Fitting a minibinder to a DUF3775 domain

How can a small helical protein grip a surface that mixes charged side chains, aromatic rings and exposed backbone? Polar groups need partners to replace the water they give up, while rings need a close fit. That is the problem posed by this DUF3775 domain-containing protein from Sulfitobacter. Every structure and outcome here is computed, not measured in an assay.

The target sequence: MLDISNRKVRQIIEYGHEIERAENELRGFMETLNEEECYSLIAIMWIGRESFAPEEVQEALATARSEAMTPTADYLIGTPHFPDHLEAGLELLGMAEEEAD

The starting binder, 70 residues long: MRRLRREALKYLRSLREQLALLRRRYAAAVAAGGEGAGKIREKVERVERKIREVERKIAFYERILRELDQ

Modelled complex:
């Protein structure tokens, strides 16, 4: 199971839609994440980008751990359309529950 | 036109990174006995097609920019 909450992923998506002026806020927020949250975030993005299928989430996590994309913020921000990928990943994983909250 | 070309080049770089990841996954699946390799190969081929599409867009932008610079 993933170790990052939907709320944290949604906050990252929100910063990402405004990345031109929110980059420092995003980087600061990502500094509060532990390693497993970072790996979960990468896995969600990879699933939304269709690099892994949603049923392959454990393989995506294992790959994120072994490839250690650090700093995670640099990797994420350097991926064009990353907020859309994260949103798609949440939907594919059944984590899009917080629309009303 | 210059902005469109820059954005396409950034996208191409990301697609090439995605392709490299998928190719490593494909190689690992083949080495482990091939189960699931066919589905990964389909993803590889999809990304390769997208790369060719983006490369064609970049070539078009570069041609137009060359004509404007004369």
């Amino acid at each position: 199971m993933l170790d990052i909450s939907n709320r944290k992923v949604r906050q990252i998506i929100e910063y990402g839609h405004e990345i031109e002026r929110a980059e420092n806020e995003l980087r600061g927020f990502m500094e509060t994440l532990n390693e497993e949250e970072c790996y979960s975030l990468i896995a969600i993005m990879w699933i939304g980008r269709e690099s892994f299928a949603p049923e392959e989430v454990q393989e995506a996590l294992a790959t994120a751990r072994s490839e250690a994309m650090t700093p995670t913020a640099d990797y994420l921000i350097g991926t064009p359309h990353f907020p859309d990928h994260l949103e798609a990943g949440l939907e594919l994983l059944g984590m899009a529950e917080e629309e009303a909250d | 036109m210059r902005r469109l070309r820059r954005e396409a080049l950034k996208y191409l770089r990301s697609l090439r990174e995605q392709l490299a990841l998928l190719r490593r996954r494909y190689a690992a699946a083949v080495a482990a006995g091939g189960e699931g390799a066919g589905k990964i190969r389909e993803k590889v081929e999809r990304v390769e097609r997208k790369i060719r599409e983006v490369e064609r867009k970049i070539a078009f932008y570069e041609r137009i920019l060359r004509e404007l610079d004369q």

Each round mutates the parent sequence, meaning the best binder so far, and is compared with it. Mutations are always in the binder.

What happens to predicted binding if we go with Lys10 to Leu and Glu17 to Lys? It gets far weaker. In the binder's first helix, Lys10 grazes target Pro80 and Glu17 lies against target Tyr75. The variant has no reliable placement on the target. Reversing the charge at 17 may be responsible, but the mutations are not separated.

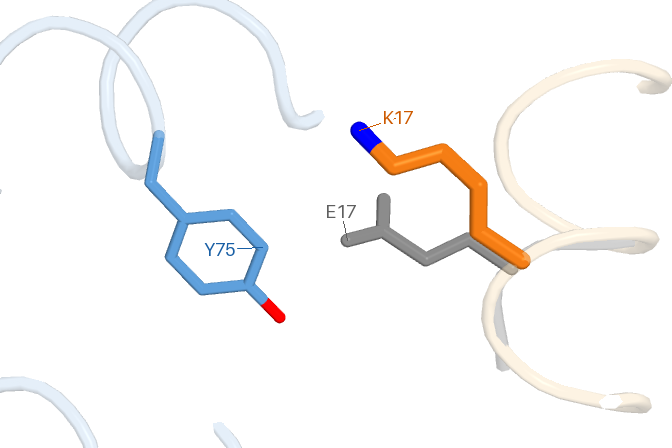
Glu17 to Lys beside target Tyr75, overlaid on the parent pose, with the old side chain gray, the new one orange and the target blue. Here and below, any dashes link polar atoms that lie close in one sampled model; the text follows the consensus of the predictions, so the two can differ.

Is predicted binding better after Glu17 to Pro and Gln18 to Trp, or not? Not; it is much worse. Gln18, also in the first helix, rests against target Arg49 and hydrogen-bonds to its backbone. Tryptophan may be too bulky there, proline tends to disrupt helices, and no dependable pose emerges.

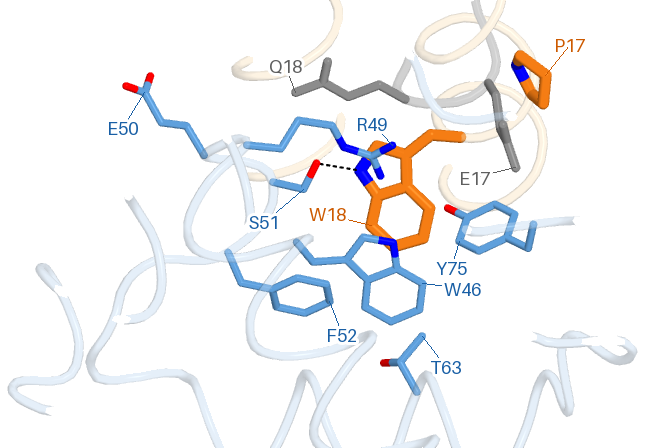
Gln18 to Trp and Glu17 to Pro, with target residues including Arg49, Ser51 and Tyr75.

Does pairing Lys10 to Arg with Glu17 to Pro reduce predicted binding? Yes, sharply, leaving the docking uncertain. Arginine keeps the positive charge near target Pro80, so suspicion falls more on the proline, which removes the side chain facing target Tyr75 and a backbone hydrogen bond within the helix.

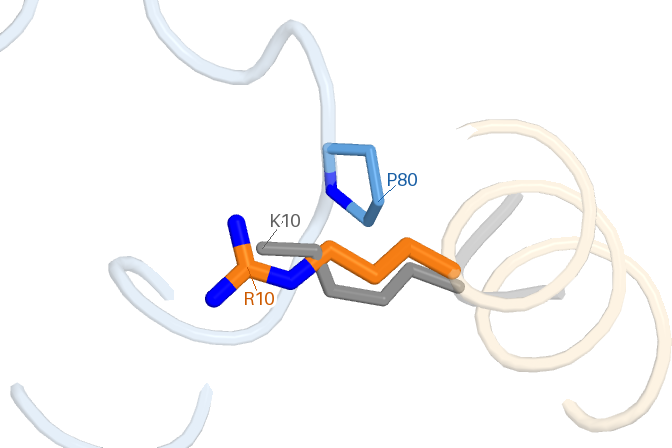
Lys10 to Arg near target Pro80, overlaid on the parent pose.

True or false: with Tyr11 to Leu and Leu21 to Thr, the binder is expected to bind less well than the parent sequence. True, by a wide margin. Along the first helix, Tyr11 meets target His81 and Leu21 meets target Trp46. No clear complex remains. Threonine, shorter and more polar, plausibly covers the tryptophan poorly, though either mutation could contribute.

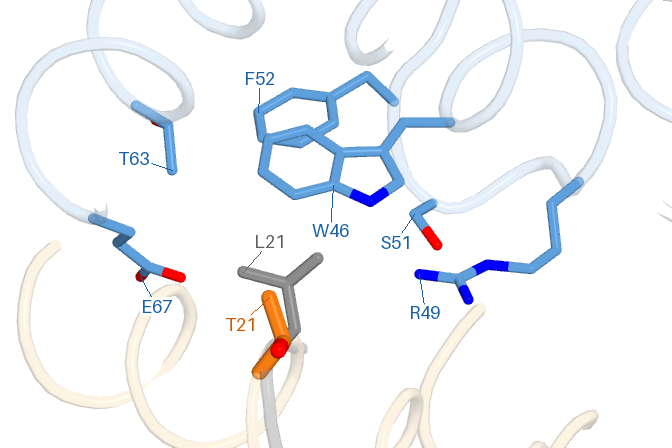
Leu21 to Thr near target Trp46 and Phe52, overlaid on the parent pose.

What does going with Tyr11 to Phe and Gln18 to Asp do to predicted binding? It weakens it greatly, and the pose becomes unreliable. Phenylalanine keeps the ring that met target His81. Aspartate seems the harsher change, lacking both glutamine's reach and an amide to donate a hydrogen bond to the target's Arg49 backbone.

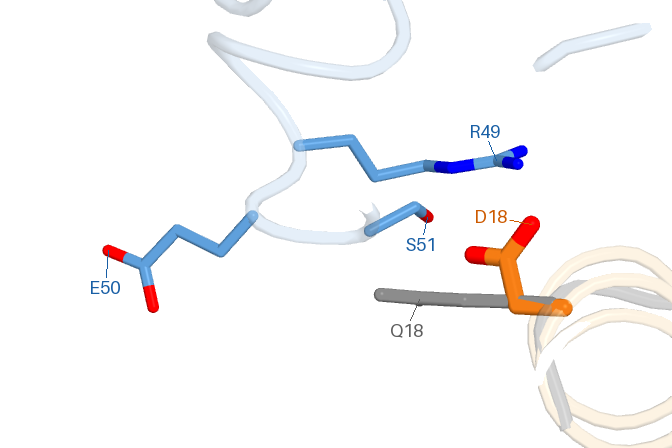
Gln18 to Asp near target Arg49, Glu50 and Ser51, overlaid on the parent pose.

Is modelled binding better after Ser14 to Pro, or not? Not. It is far worse. Ser14 nestles against target Pro80 from within the first helix. A proline here probably distorts the helix that carries most of the interface, which would explain why the variant finds no settled position.

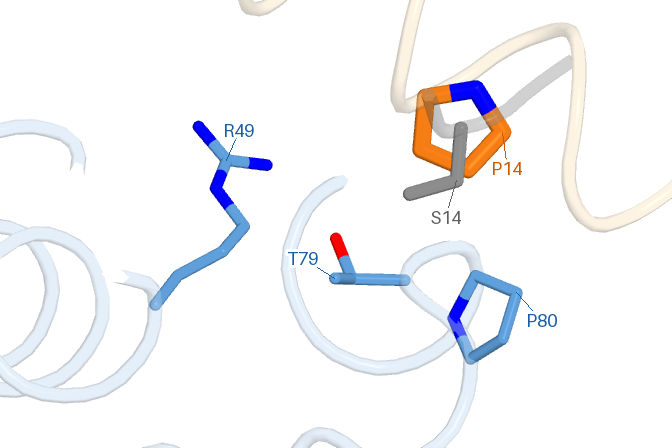
Ser14 to Pro, with target Arg49, Thr79 and Pro80.

Do Lys10 to Leu and Leu22 to Lys reduce predicted binding? Yes, severely. The first helix loses a charge near target Pro80 and gains one where Leu22 leans on Ser51, in a target loop. With no trustworthy pose, the contacts cannot show which mutation matters.

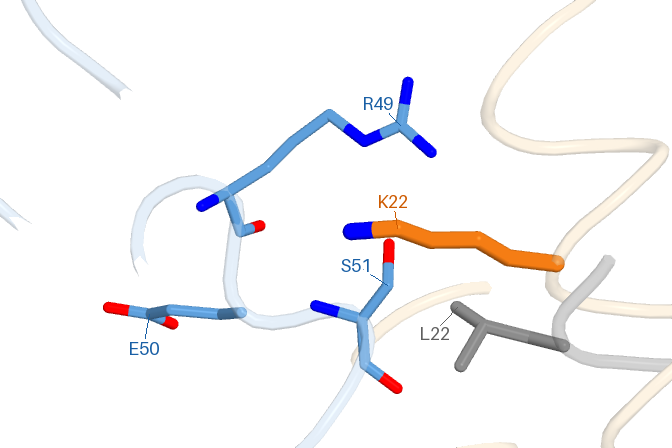
Leu22 to Lys near target Arg49, Glu50 and Ser51, overlaid on the parent pose.

True or false: with Lys10 to Tyr and Arg25 to Gly, predicted binding falls below the parent's. True, far below. Lys10 only brushes the target, but Arg25, further along the same helix, hydrogen-bonds to the backbone of target Ser51, lies against Phe52 and forms salt bridges with Glu56 and Glu59. Glycine can do none of this, a likely reason the docking becomes uncertain.

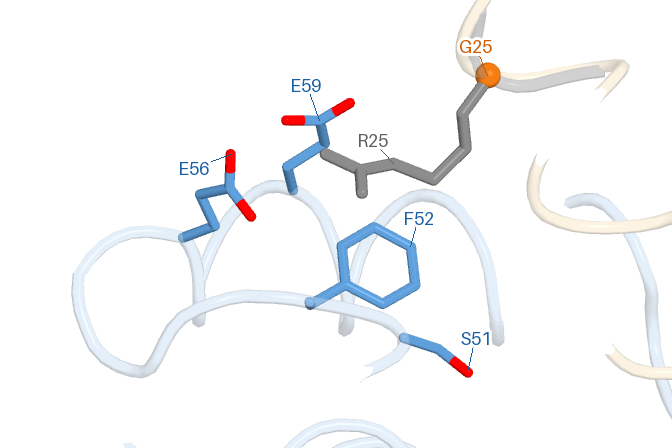
Arg25 to Gly with target Ser51, Phe52, Glu56 and Glu59, overlaid on the parent pose.

What happens to expected binding with Arg24 to Asn and Lys43 to Glu? It drops steeply, and no convincing complex appears. Arg24, in the first helix, forms a salt bridge with target Glu67. Lys43, in the second, skims target Glu50, Ser51 and Ala53. Both mutations remove positive charge, which probably suits this acidic surface badly.

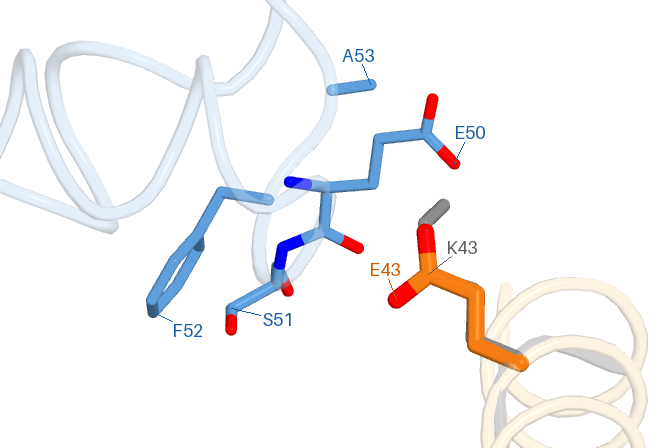
Lys43 to Glu near target Glu50, Ser51 and Ala53, overlaid on the parent pose.

Is predicted binding better after Arg24 to Lys and Arg25 to Tyr, or not? Not; it is much weaker, with no secure pose. Lysine could in principle still pair with target Glu67, but tyrosine cannot form salt bridges with target Glu56 and Glu59. That makes position 25 the likelier cause, without proving it.

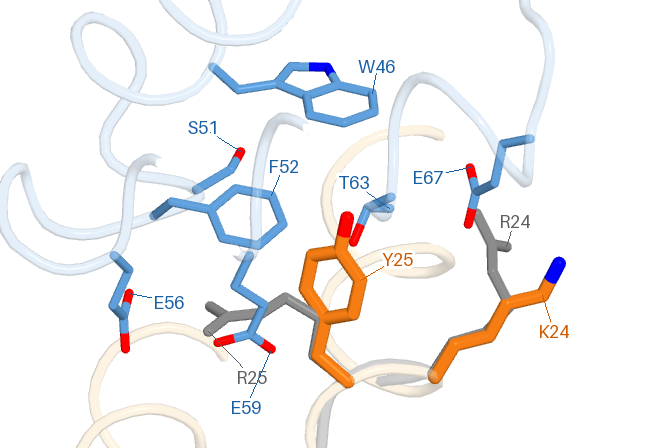
Arg25 to Tyr and Arg24 to Lys near target Phe52, Glu56, Glu59 and Glu67, overlaid on the parent pose.

Do Ser14 to Asp and Glu17 to Pro reduce modelled binding? Yes, drastically, and the binder's position is left in doubt. Aspartate brings a charge to the spot beside target Pro80, while proline again interrupts the helix facing target Tyr75. Every variant with Pro17 so far fares this badly, so little can be inferred about the aspartate.

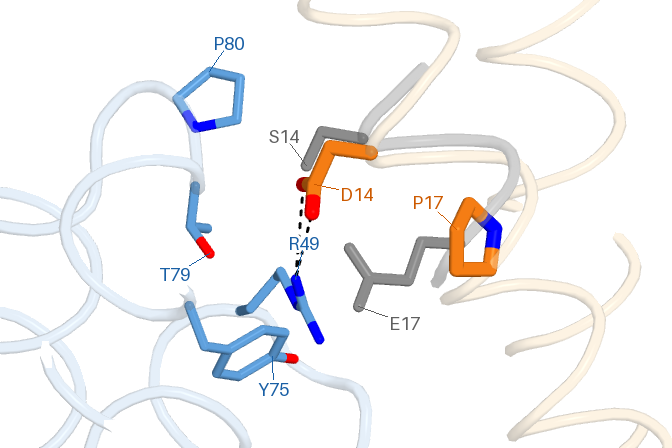
Ser14 to Asp and Glu17 to Pro, with target Arg49, Tyr75, Thr79 and Pro80.

True or false: with Tyr11 to Ser, the binder is predicted to bind less well than its parent. False; it is predicted to bind better, and becomes the parent sequence. The tyrosine rested on target His81, whereas serine just brushes Pro80. Shedding bulk may let the first helix seat more comfortably. In this new parent, Glu17 forms a salt bridge with target Arg49 and a hydrogen bond to Tyr75, and Leu21 touches target Phe52 as well as Trp46.

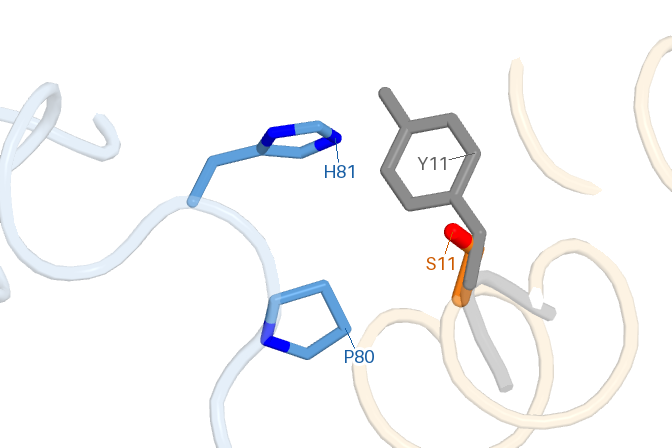
Tyr11 to Ser, with target Pro80 and His81.

What happens to predicted binding if we go with Leu21 to Glu? It becomes far weaker, with no reliable pose. Leucine offers a nonpolar surface to target Trp46 and Phe52. Glutamate would put a charge against those rings, where giving up its surrounding water is probably costly.

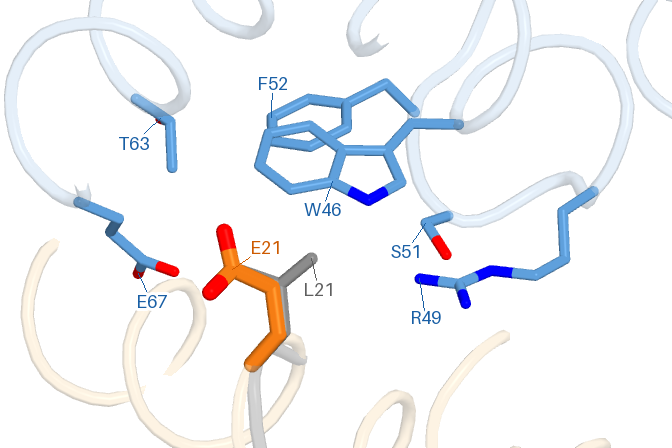
Leu21 to Glu near target Trp46 and Phe52, overlaid on the parent pose.

Is computed binding better after Glu17 to Asp and Leu21 to Ile, or not? Not. It is far worse and the placement is uncertain, although both mutations preserve chemical character. Aspartate may fall short of target Arg49 and Tyr75, and isoleucine, which branches nearer the backbone, may fit target Trp46 and Phe52 poorly. Reach or shape seems to matter at one position or both.

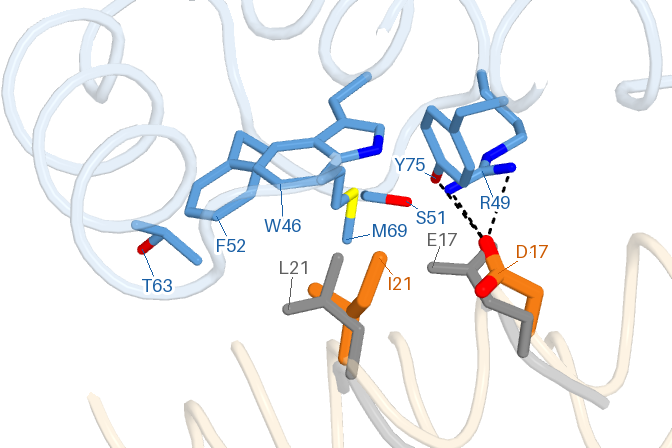
Leu21 to Ile and Glu17 to Asp, with target residues including Trp46, Arg49, Phe52 and Tyr75.

Does Phe60 to Tyr reduce predicted binding? No, it holds about level. This second-helix position makes no lasting contact with the target as either residue, so the added hydroxyl has no evident partner there. The parent sequence keeps Phe60.

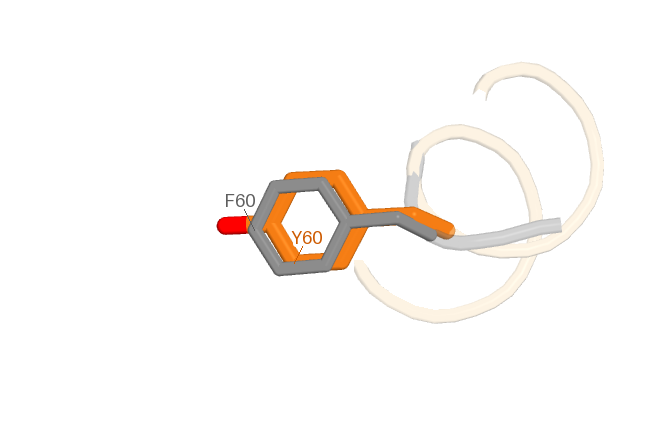
Phe60 to Tyr, with no target residue close enough to draw.

True or false: with Gln18 to Asn, the binder is expected to bind less well than the parent sequence. True, though the loss is moderate. Asparagine still touches target Arg49 and makes a hydrogen bond to Ser51, but loses the bond to the Arg49 backbone. The shorter amide apparently cannot reach it.

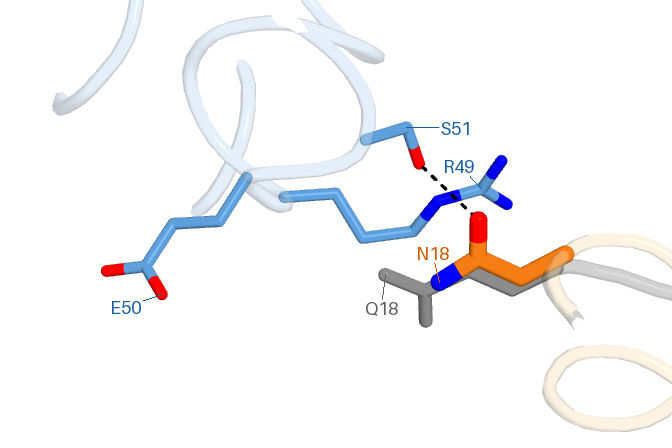
Gln18 to Asn, with target Arg49, Glu50 and Ser51.

What happens to predicted binding with Ala37 to Ser and Phe60 to Tyr? It improves greatly, and both mutations are kept. Position 37 lies in a binder loop, and neither position touches the target steadily before or after. Elsewhere, binder Lys10 settles against target Pro80, Lys43 gains a salt bridge with target Glu59, and Arg46 switches from target Glu50 to Glu56. Since Tyr60 alone changes little, Ser37 or the combination may adjust how the helices sit, but the contacts do not reveal how.

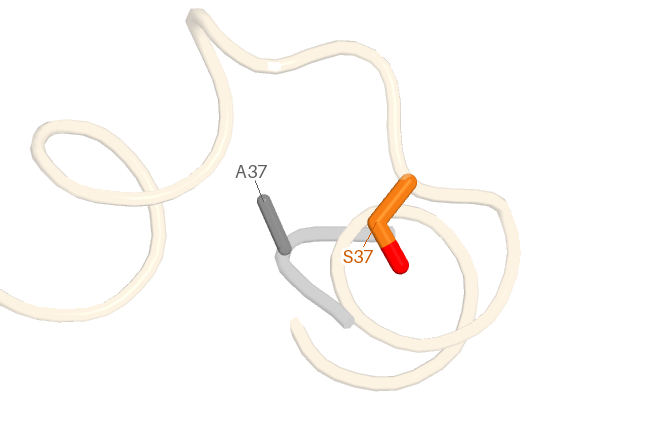
Ala37 to Ser, with the old binder overlaid on the new pose and no target residue close enough to draw.

The best design overall carries Tyr11 to Ser, Ala37 to Ser and Phe60 to Tyr. Its interface is confidently modelled, and its predicted binding is far better than at the start.

The final sequence: MRRLRREALKSLRSLREQLALLRRRYAAAVAAGGEGSGKIREKVERVERKIREVERKIAYYERILRELDQ

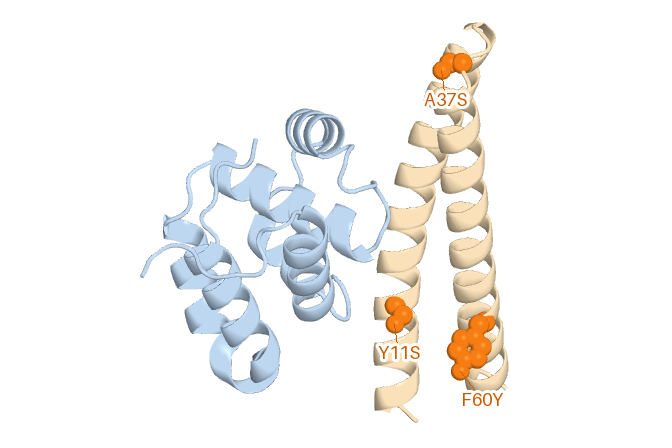
The final complex, target pale blue and binder pale orange, with side chains that differ from the start as orange spheres.

So what does this target want? The predictions favor an unbroken first helix carrying Glu17 for target Arg49 and Tyr75, Gln18 for the Arg49 backbone and Ser51, and Leu21 for Trp46 and Phe52. They favor a small residue at binder position 11, with Ser14 against target Pro80. Binder Lys10 also meets Pro80 and hydrogen-bonds to the target's Ile77 backbone, while Leu22 covers target Ser51.

Long, positive side chains appear to suit the target's glutamates: binder Arg24 pairs with Glu67, Arg25 with Glu56 and Glu59, and the second helix adds Lys43 for Glu59, Arg46 for Glu56 and Lys50 for Glu50. Many of these preferences rest on paired mutations or modelled contacts alone. The predictions argue against proline in the first helix, a charge at 21, a shorter amide at 18 and removing positive charge opposite the glutamates, while leaving room for gains away from the interface.